Reading a minibinder interface, one mutation at a time

An arginine, charged at its tip but hydrocarbon along its stalk, stands among alanines and an isoleucine on one helix of our target, a DUF6879 domain-containing protein from Actinomycetes. Neighbouring helices and a loop rich in serine complete the site.

The target sequence is: MRAEEFSALFDAASHSVFRLETLQTYAVPADDASLTAFRTGTPRPERSVSTSPWLRRVAATTIAGVAWSRVRVVEHPLTEYTRWELLAYVESQAVGEQVHMVARSDVGDLGPDFWLLDAGTPMARAVLMHYTPDGELVNRELVTDVDTVADLAARRDVALTAEAISLNAFLAHLAGRGDA

Our starting design, a minibinder of 93 residues, is: DDDDLIEELLKRQFKQLYEMYQFFGEDGDKEDKKGLRKIMKRFYKENKKYIKKFKKNFDKNNGGGFTEEEIDAFKFFMSQIDEMDDDDDDDDD

Predicted structure:
Amino acid sequence: MRAEEFSALFDAASHSVFRLETLQTYAVPADDASLTAFRTGTPRPERSVSTSPWLRRVAATTIAGVAWSRVRVVEHPLTEYTRWELLAYVESQAVGEQVHMVARSDVGDLGPDFWLLDAGTPMARAVLMHYTPDGELVNRELVTDVDTVADLAARRDVALTAEAISLNAFLAHLAGRGDA
Amino acid sequence: DDDDLIEELLKRQFKQLYEMYQFFGEDGDKEDKKGLRKIMKRFYKENKKYIKKFKKNFDKNNGGGFTEEEIDAFKFFMSQIDEMDDDDDDDDD
């Protein structure tokens, strides 16, 4: 599906938006500068509603009552990409996205990444996110089939009821391990 | 340590909540302001233990060790929580 069609799905969401993320790295060109700053220990610019169209969307839709959530499946030891990503999640959580972390060992294979929008409503739909093993996006696949959407909602529920913990609890556990 | 990390996370989160209010809330209608307060109420409920500890440290040091921006964001957040406690009967879940 085209990028503008994908963006329009989030603008049309009225109830909920969920994301499952399962890869330990993603190749997102827009992140290159921030990731480079993280790797070199130099200051990275913080994202906010004033600088990020994505965070503005999350904030505006959350204010309007849309429930945003994400489950991040991680492997231990954390990859460099995942460690960088935690900083980005702090920014997203502040604008209303509820972020949960779960270890791969606790959930096993949850299948490919997806977005699930307005689950449990007549407007429910999903987007399958197809990646190379290296985390390069290949394509986005819109799903409106009722049975397929229900299967994705069930995968969301497994992800959320496993040993998933909030982002802040996860960060507290990392600090307590002394792996700084 | 753990306390230093949690304190830094909360500083960033208060700053982001304040910026969101400035961006959407200052000129927003009644529903926008209600939505913003709901977000802050949920954030407080989910982090109550950590925020209470943060407040204790903040008060003990009279804001020492915090930047002006950090002080403004935290005081704003707490003012919204106090106002929210007065308006709890309007919360629809």

Every structure and binding outcome here is a computational estimate, and none has been measured.

The binder's first helix runs past target A172 and V90 toward the loop from E46 to S50 and the helix carrying that arginine, R56. Its second helix passes target T62, I63 and Q98. Each variant makes one mutation in the best design so far and is compared with it.

Binder Q13, in the first helix, lies against target V90 and hydrogen bonds to target N168. What does the shorter amide of Q13N do to predicted binding strength?

Result: It is essentially unaffected, and we keep the starting design. N13 hydrogen bonds to the backbone of target V90 instead, while binder R12 loses its salt bridge to target E46. One polar contact seems able to replace another at position 13.

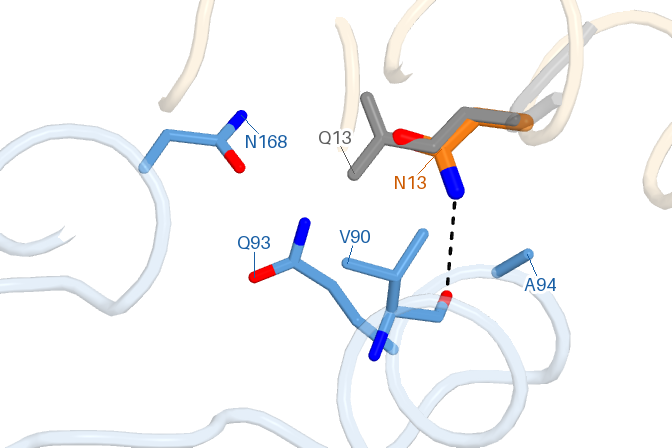
Q13N near target V90, Q93, A94 and N168, with the old side chain gray, the new one orange and target residues blue. In every panel, a dashed line is a polar contact in that particular model; the text goes by what most predictions agree on, which may be fewer bonds.

Binder E19 hydrogen bonds to S48 and S50 and rests on V49 in the target loop. How does E19D compare with the best design so far in predicted affinity?

Result: The two match closely, so we leave the mutation behind. The shorter aspartate only grazes target S48 and V49, while binder L17 gains contact with target A94. Those hydrogen bonds may be worth little, perhaps because water serves the serines equally well.

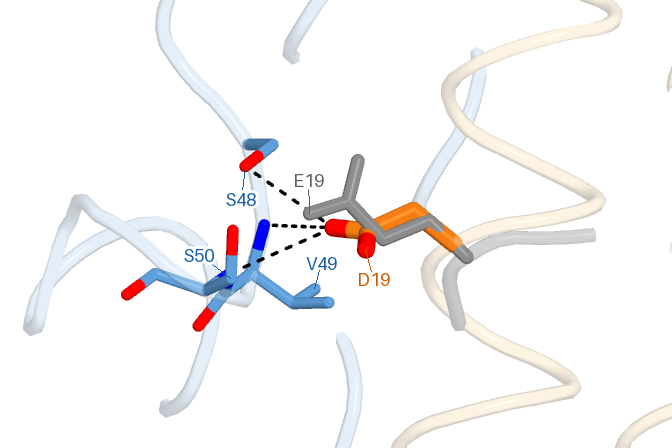
E19D beside target S48, V49 and S50.

Binder M20 sits against target A59 and V95. Is M20E worth synthesizing if our goal is tighter binding?

Result: No, it is predicted to bind worse. The model cannot place this variant confidently, so we have no new contacts to read. A likely cost is putting a carboxylate against hydrocarbon, where nothing repays the water it gives up.

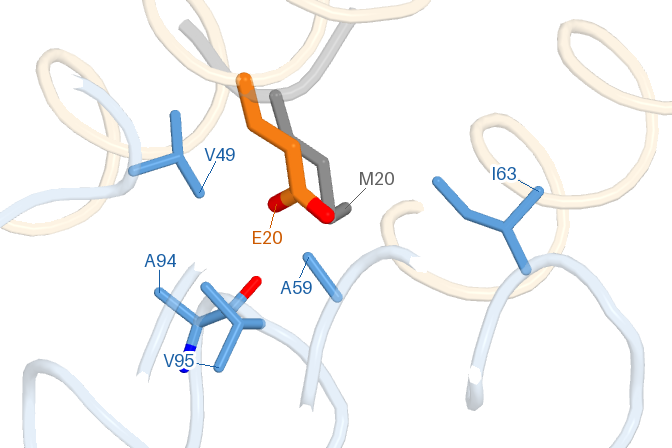
M20E among target V49, A59, I63, A94 and V95.

The ring of binder F24 spans target V49, R56, A59, A60 and I63. In the model, does F24L tighten or loosen the complex?

Result: It loosens the modelled complex greatly, leaving no dependable binding arrangement. Leucine is hydrophobic too, but probably cannot cover this surface as a broad, flat ring does.

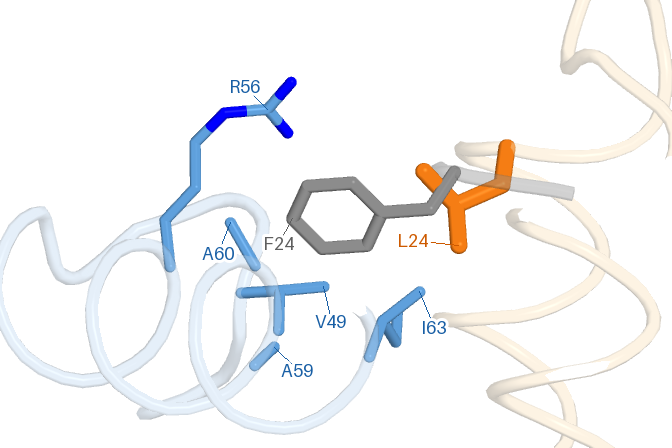
F24L facing target V49, R56, A59, A60 and I63.

Binder Y50, in the second helix, just brushes target A172. How does Y50D affect predicted binding strength?

Result: It increases, and we carry Y50D forward. D50 has no lasting contact with the target. Binder Q16 gains contact with target V95 but loses its hydrogen bond to the R47 backbone, and binder I6 and E19 come away from target A172 and V49, respectively. Removing the ring may let the binder settle differently, though the contacts do not explain the gain.

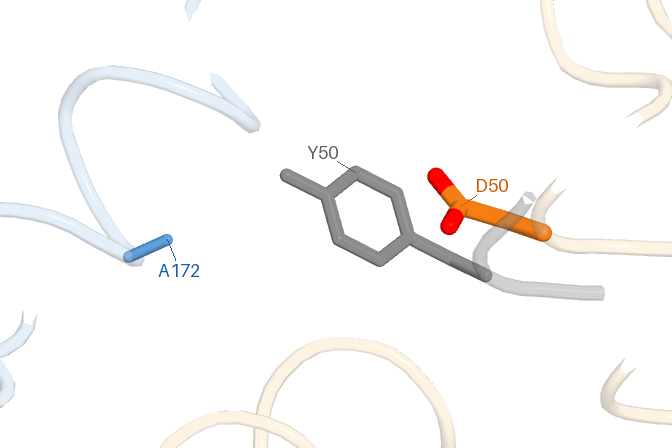
Y50D with target A172.

Also in the second helix, binder I39 leans on target T62 and I63. Where does I39A stand against the best design so far in predicted affinity?

Result: It falls far short, and its position on the target becomes uncertain. Alanine's lone methyl presumably cannot reach the surface that isoleucine covers, removing a support for the second helix.

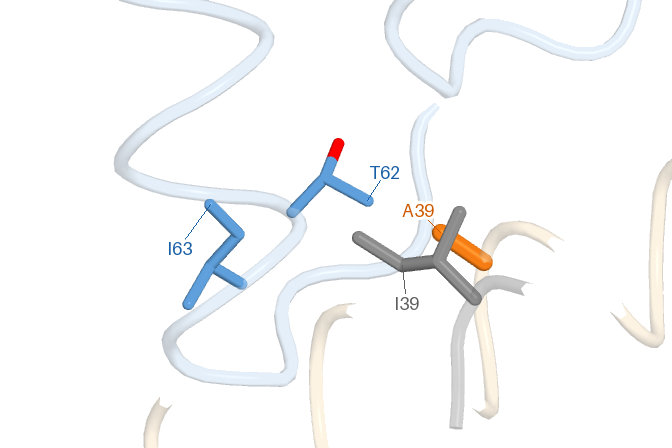
I39A opposite target T62 and I63.

The binder has an E46 of its own, which now makes only glancing contact with target Q98. If we want tighter binding, should we make E46Y?

Result: No, it is expected to bind far worse. The tyrosine does settle against target Q98, and binder D2 and Q16 gain hydrogen bonds to the target backbone at G176 and R47, respectively. However, binder Q16 leaves target V95. The ring may nudge the binder out of its better fit, and added contacts evidently guarantee nothing.

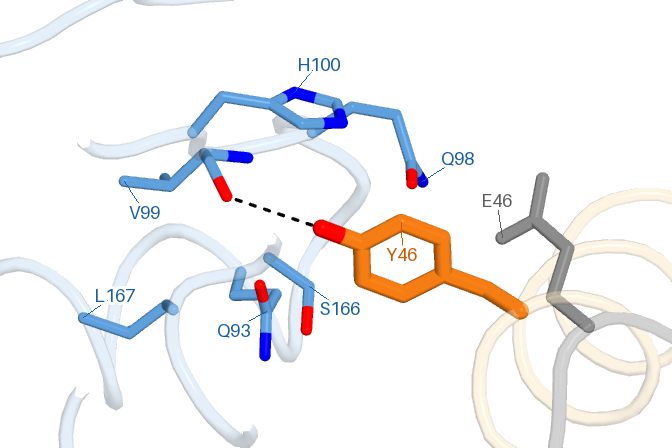
Binder mutation E46Y near target Q93, Q98, V99, H100, S166 and L167.

Back at binder M20, the side chain now touches target I63 as well as A59 and V95. Does M20Y make the modelled complex tighter or looser?

Result: It becomes much looser, with no reliable placement of the binder. A rigid ring ending in a hydroxyl probably suits this nonpolar spot poorly, whereas methionine can bend to fit.

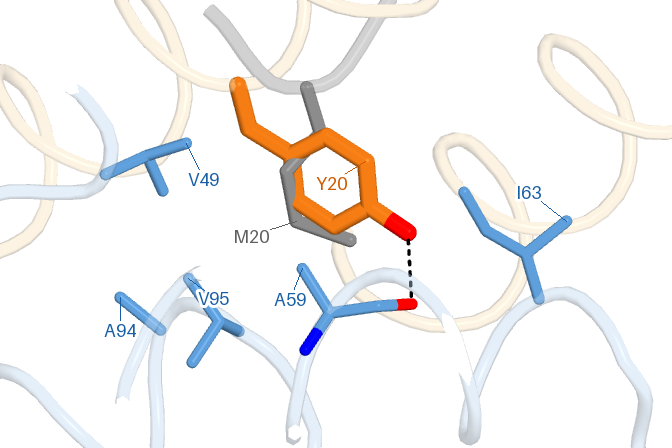
M20Y among target V49, A59, I63, A94 and V95.

Binder F24 currently covers target V49, A59, A60 and I63. What is the predicted impact of F24V on binding strength?

Result: It drops steeply, and the model again finds no convincing arrangement. Valine is smaller than leucine and less suited to a helix. Together, the two variants suggest that this patch needs the ring's size and shape.

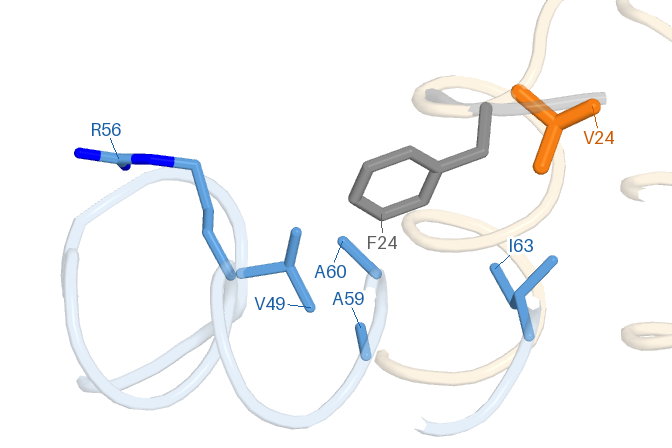
F24V facing target V49, R56, A59, A60 and I63.

In the best design so far, binder Q13 rests on target A94 and hydrogen bonds to its backbone. How does Q13E compare in predicted affinity?

Result: It is about level, and is not kept. E13 stays against target A94 and hydrogen bonds to target Q93. As with asparagine, a polar side chain finds another partner, which may be why even a charge is tolerated.

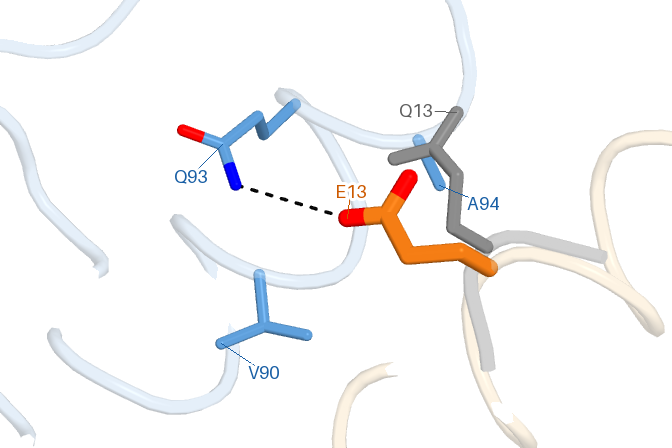
Q13E near target V90, Q93 and A94.

Consider binder M20 again, lying against target A59, I63 and V95. Would M20L be worth making for tighter binding?

Result: No, predicted binding is far weaker, and the model cannot settle on a bound position. Leucine is nonpolar and similar in size, so hydrophobicity alone seems insufficient. With glutamate and tyrosine also losing, the likely requirement is a chain that is nonpolar, slender and flexible all at once.

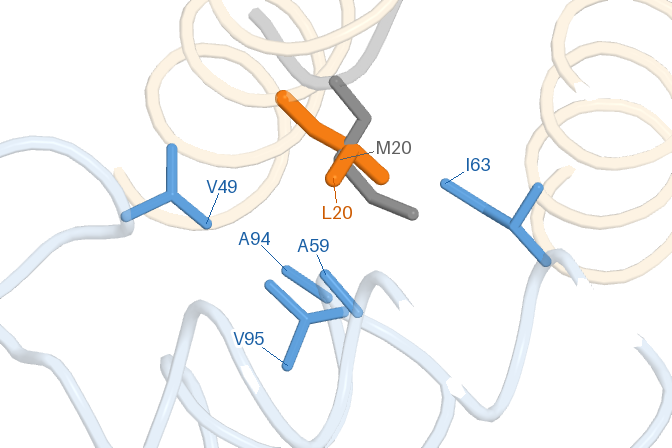
M20L among target V49, A59, I63, A94 and V95.

Binder Q16 lies between the target's loop and a helix, touching S48, A94 and V95. In the model, does Q16N tighten or loosen the complex?

Result: It loosens the modelled complex considerably, and no trustworthy contacts can be read. The amide survives but sits one methylene closer to the backbone, so reach probably matters here. Notice that the same shortening makes little predicted difference at position 13.

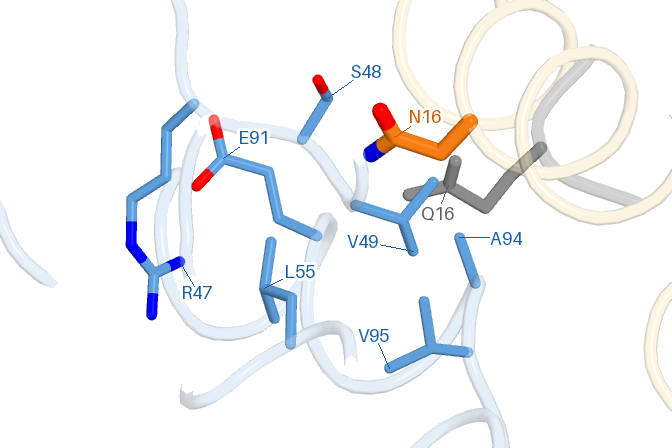
Q16N with target R47, S48, V49, L55, E91, A94 and V95.

Binder R12 forms a salt bridge with target E46. What happens to predicted binding strength with R12M?

Result: It rises, and R12M joins Y50D. The methionine lies against target V90, and binder F24 regains contact with target R56. The gain comes even though binder E19 now sits near the like charge of target E46. Covering a valine plausibly pays better than a salt bridge that must compete with water.

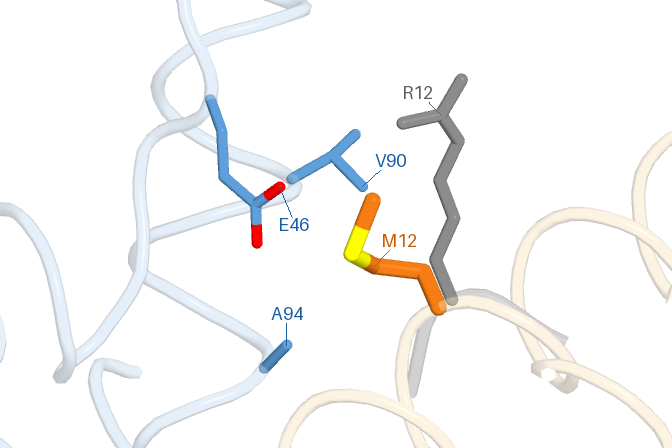
R12M near target E46, V90 and A94.

Next door, binder Q13 still touches target A94 and hydrogen bonds to its backbone. How does the predicted affinity of Q13L compare with that of the best design so far?

Result: It is far lower. L13 contacts target V90 and A94, but its side chain cannot hydrogen bond, and binder Q16 loses both target S48 and V95. New contacts from binder D2, L5 and N47 do not compensate. Since asparagine and glutamate are tolerated, position 13 appears to need a polar group, perhaps to keep the helix properly seated.

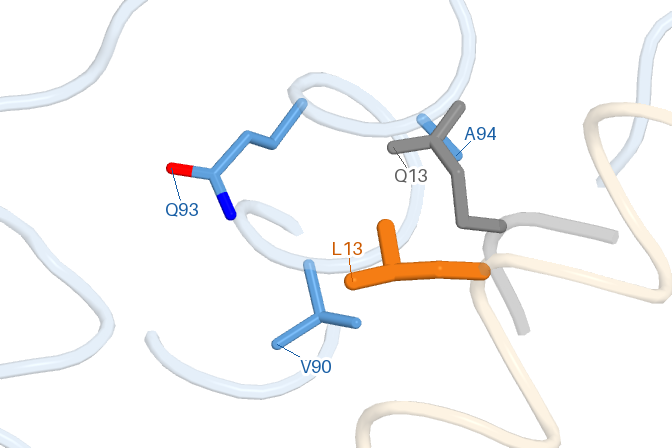
Q13L near target V90, Q93 and A94.

Binder D32, in the second helix, only skims target I63. Is D32W a good candidate for synthesis if we are after tighter binding?

Result: No, it is predicted to bind much more weakly. Tryptophan does lie against target I63, but binder M20 loses that residue and picks up target V49. Binder Q13 loses its backbone hydrogen bond, and binder Q16 gives up target V95 while gaining a bond to the E91 backbone. The large ring may displace packing that is more valuable than its own.

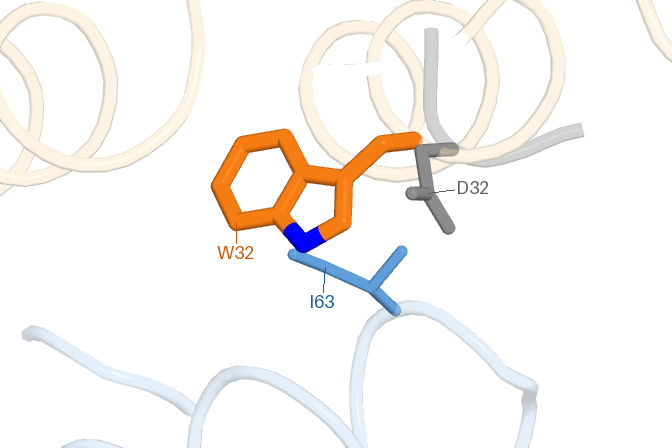
D32W beside target I63.

Binder F23 rests on target V49, S50 and R56. Does F23D tighten or loosen the computed complex?

Result: It loosens the computed complex a great deal. D23 makes a salt bridge with target R56, but the ring's packing is gone, and binder F24, L5 and L36 lose their contacts with target R56, L171 and I63, respectively. The arginine seems more useful as a surface to cover than as a charge to pair.

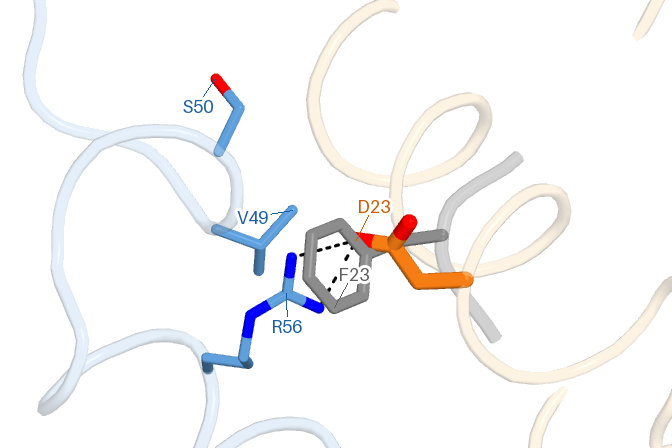
F23D facing target V49, S50 and R56.

Binder N57, in the second helix, has no persistent contact with the target. How does N57Q affect predicted binding strength?

Result: It increases, and we keep N57Q. Glutamine makes no regular target contact either, though binder M12 now also touches target E91. Glutamine generally favors helices more than asparagine does and might steady the fold, but the contacts alone leave the gain unexplained.

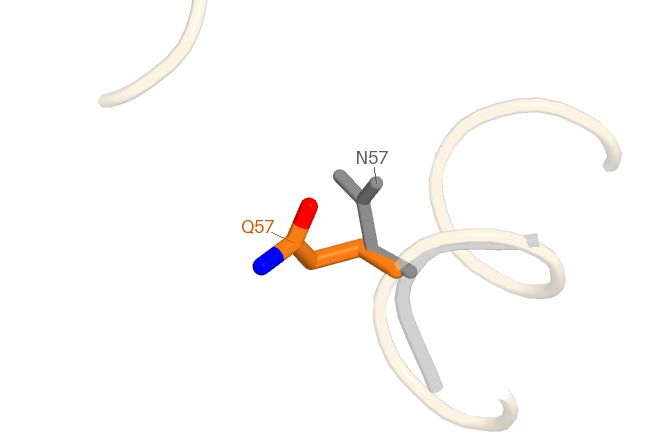
N57Q, with no target residue near enough to be drawn.

The best design overall combines Y50D, R12M and N57Q. It is predicted to bind far better than the starting design, and its interface is modelled with confidence.

Its sequence is: DDDDLIEELLKMQFKQLYEMYQFFGEDGDKEDKKGLRKIMKRFYKENKKDIKKFKKQFDKNNGGGFTEEEIDAFKFFMSQIDEMDDDDDDDDD

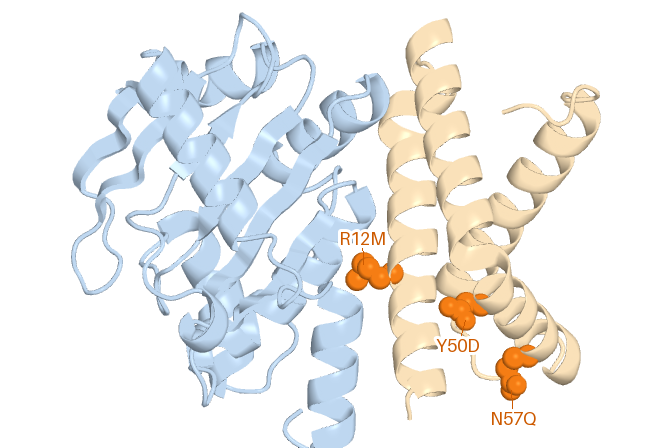
The whole final complex, with the target pale blue, the binder pale orange and the side chains that differ from the start as orange spheres.

So what does this target want from a binder? The predictions favor a closely fitted nonpolar core: flexible methionine at binder position 20 against target A59, I63 and V95, phenylalanines at 23 and 24 over target V49, R56 and their neighbours, and isoleucine at 39 against target T62 and I63. Farther along the first helix, they favor the full reach of glutamine at 16, a hydrogen-bonding side chain at 13 and methionine at 12 to cover target V90, while either acid serves at 19. Away from direct contact, they prefer aspartate at 50 and glutamine at 57, for less certain reasons.

The predictions argue against shrinking or reshaping the core side chains, trading their packing for charge, making position 13 nonpolar, or adding bulky rings at binder positions 32 and 46 on the rim.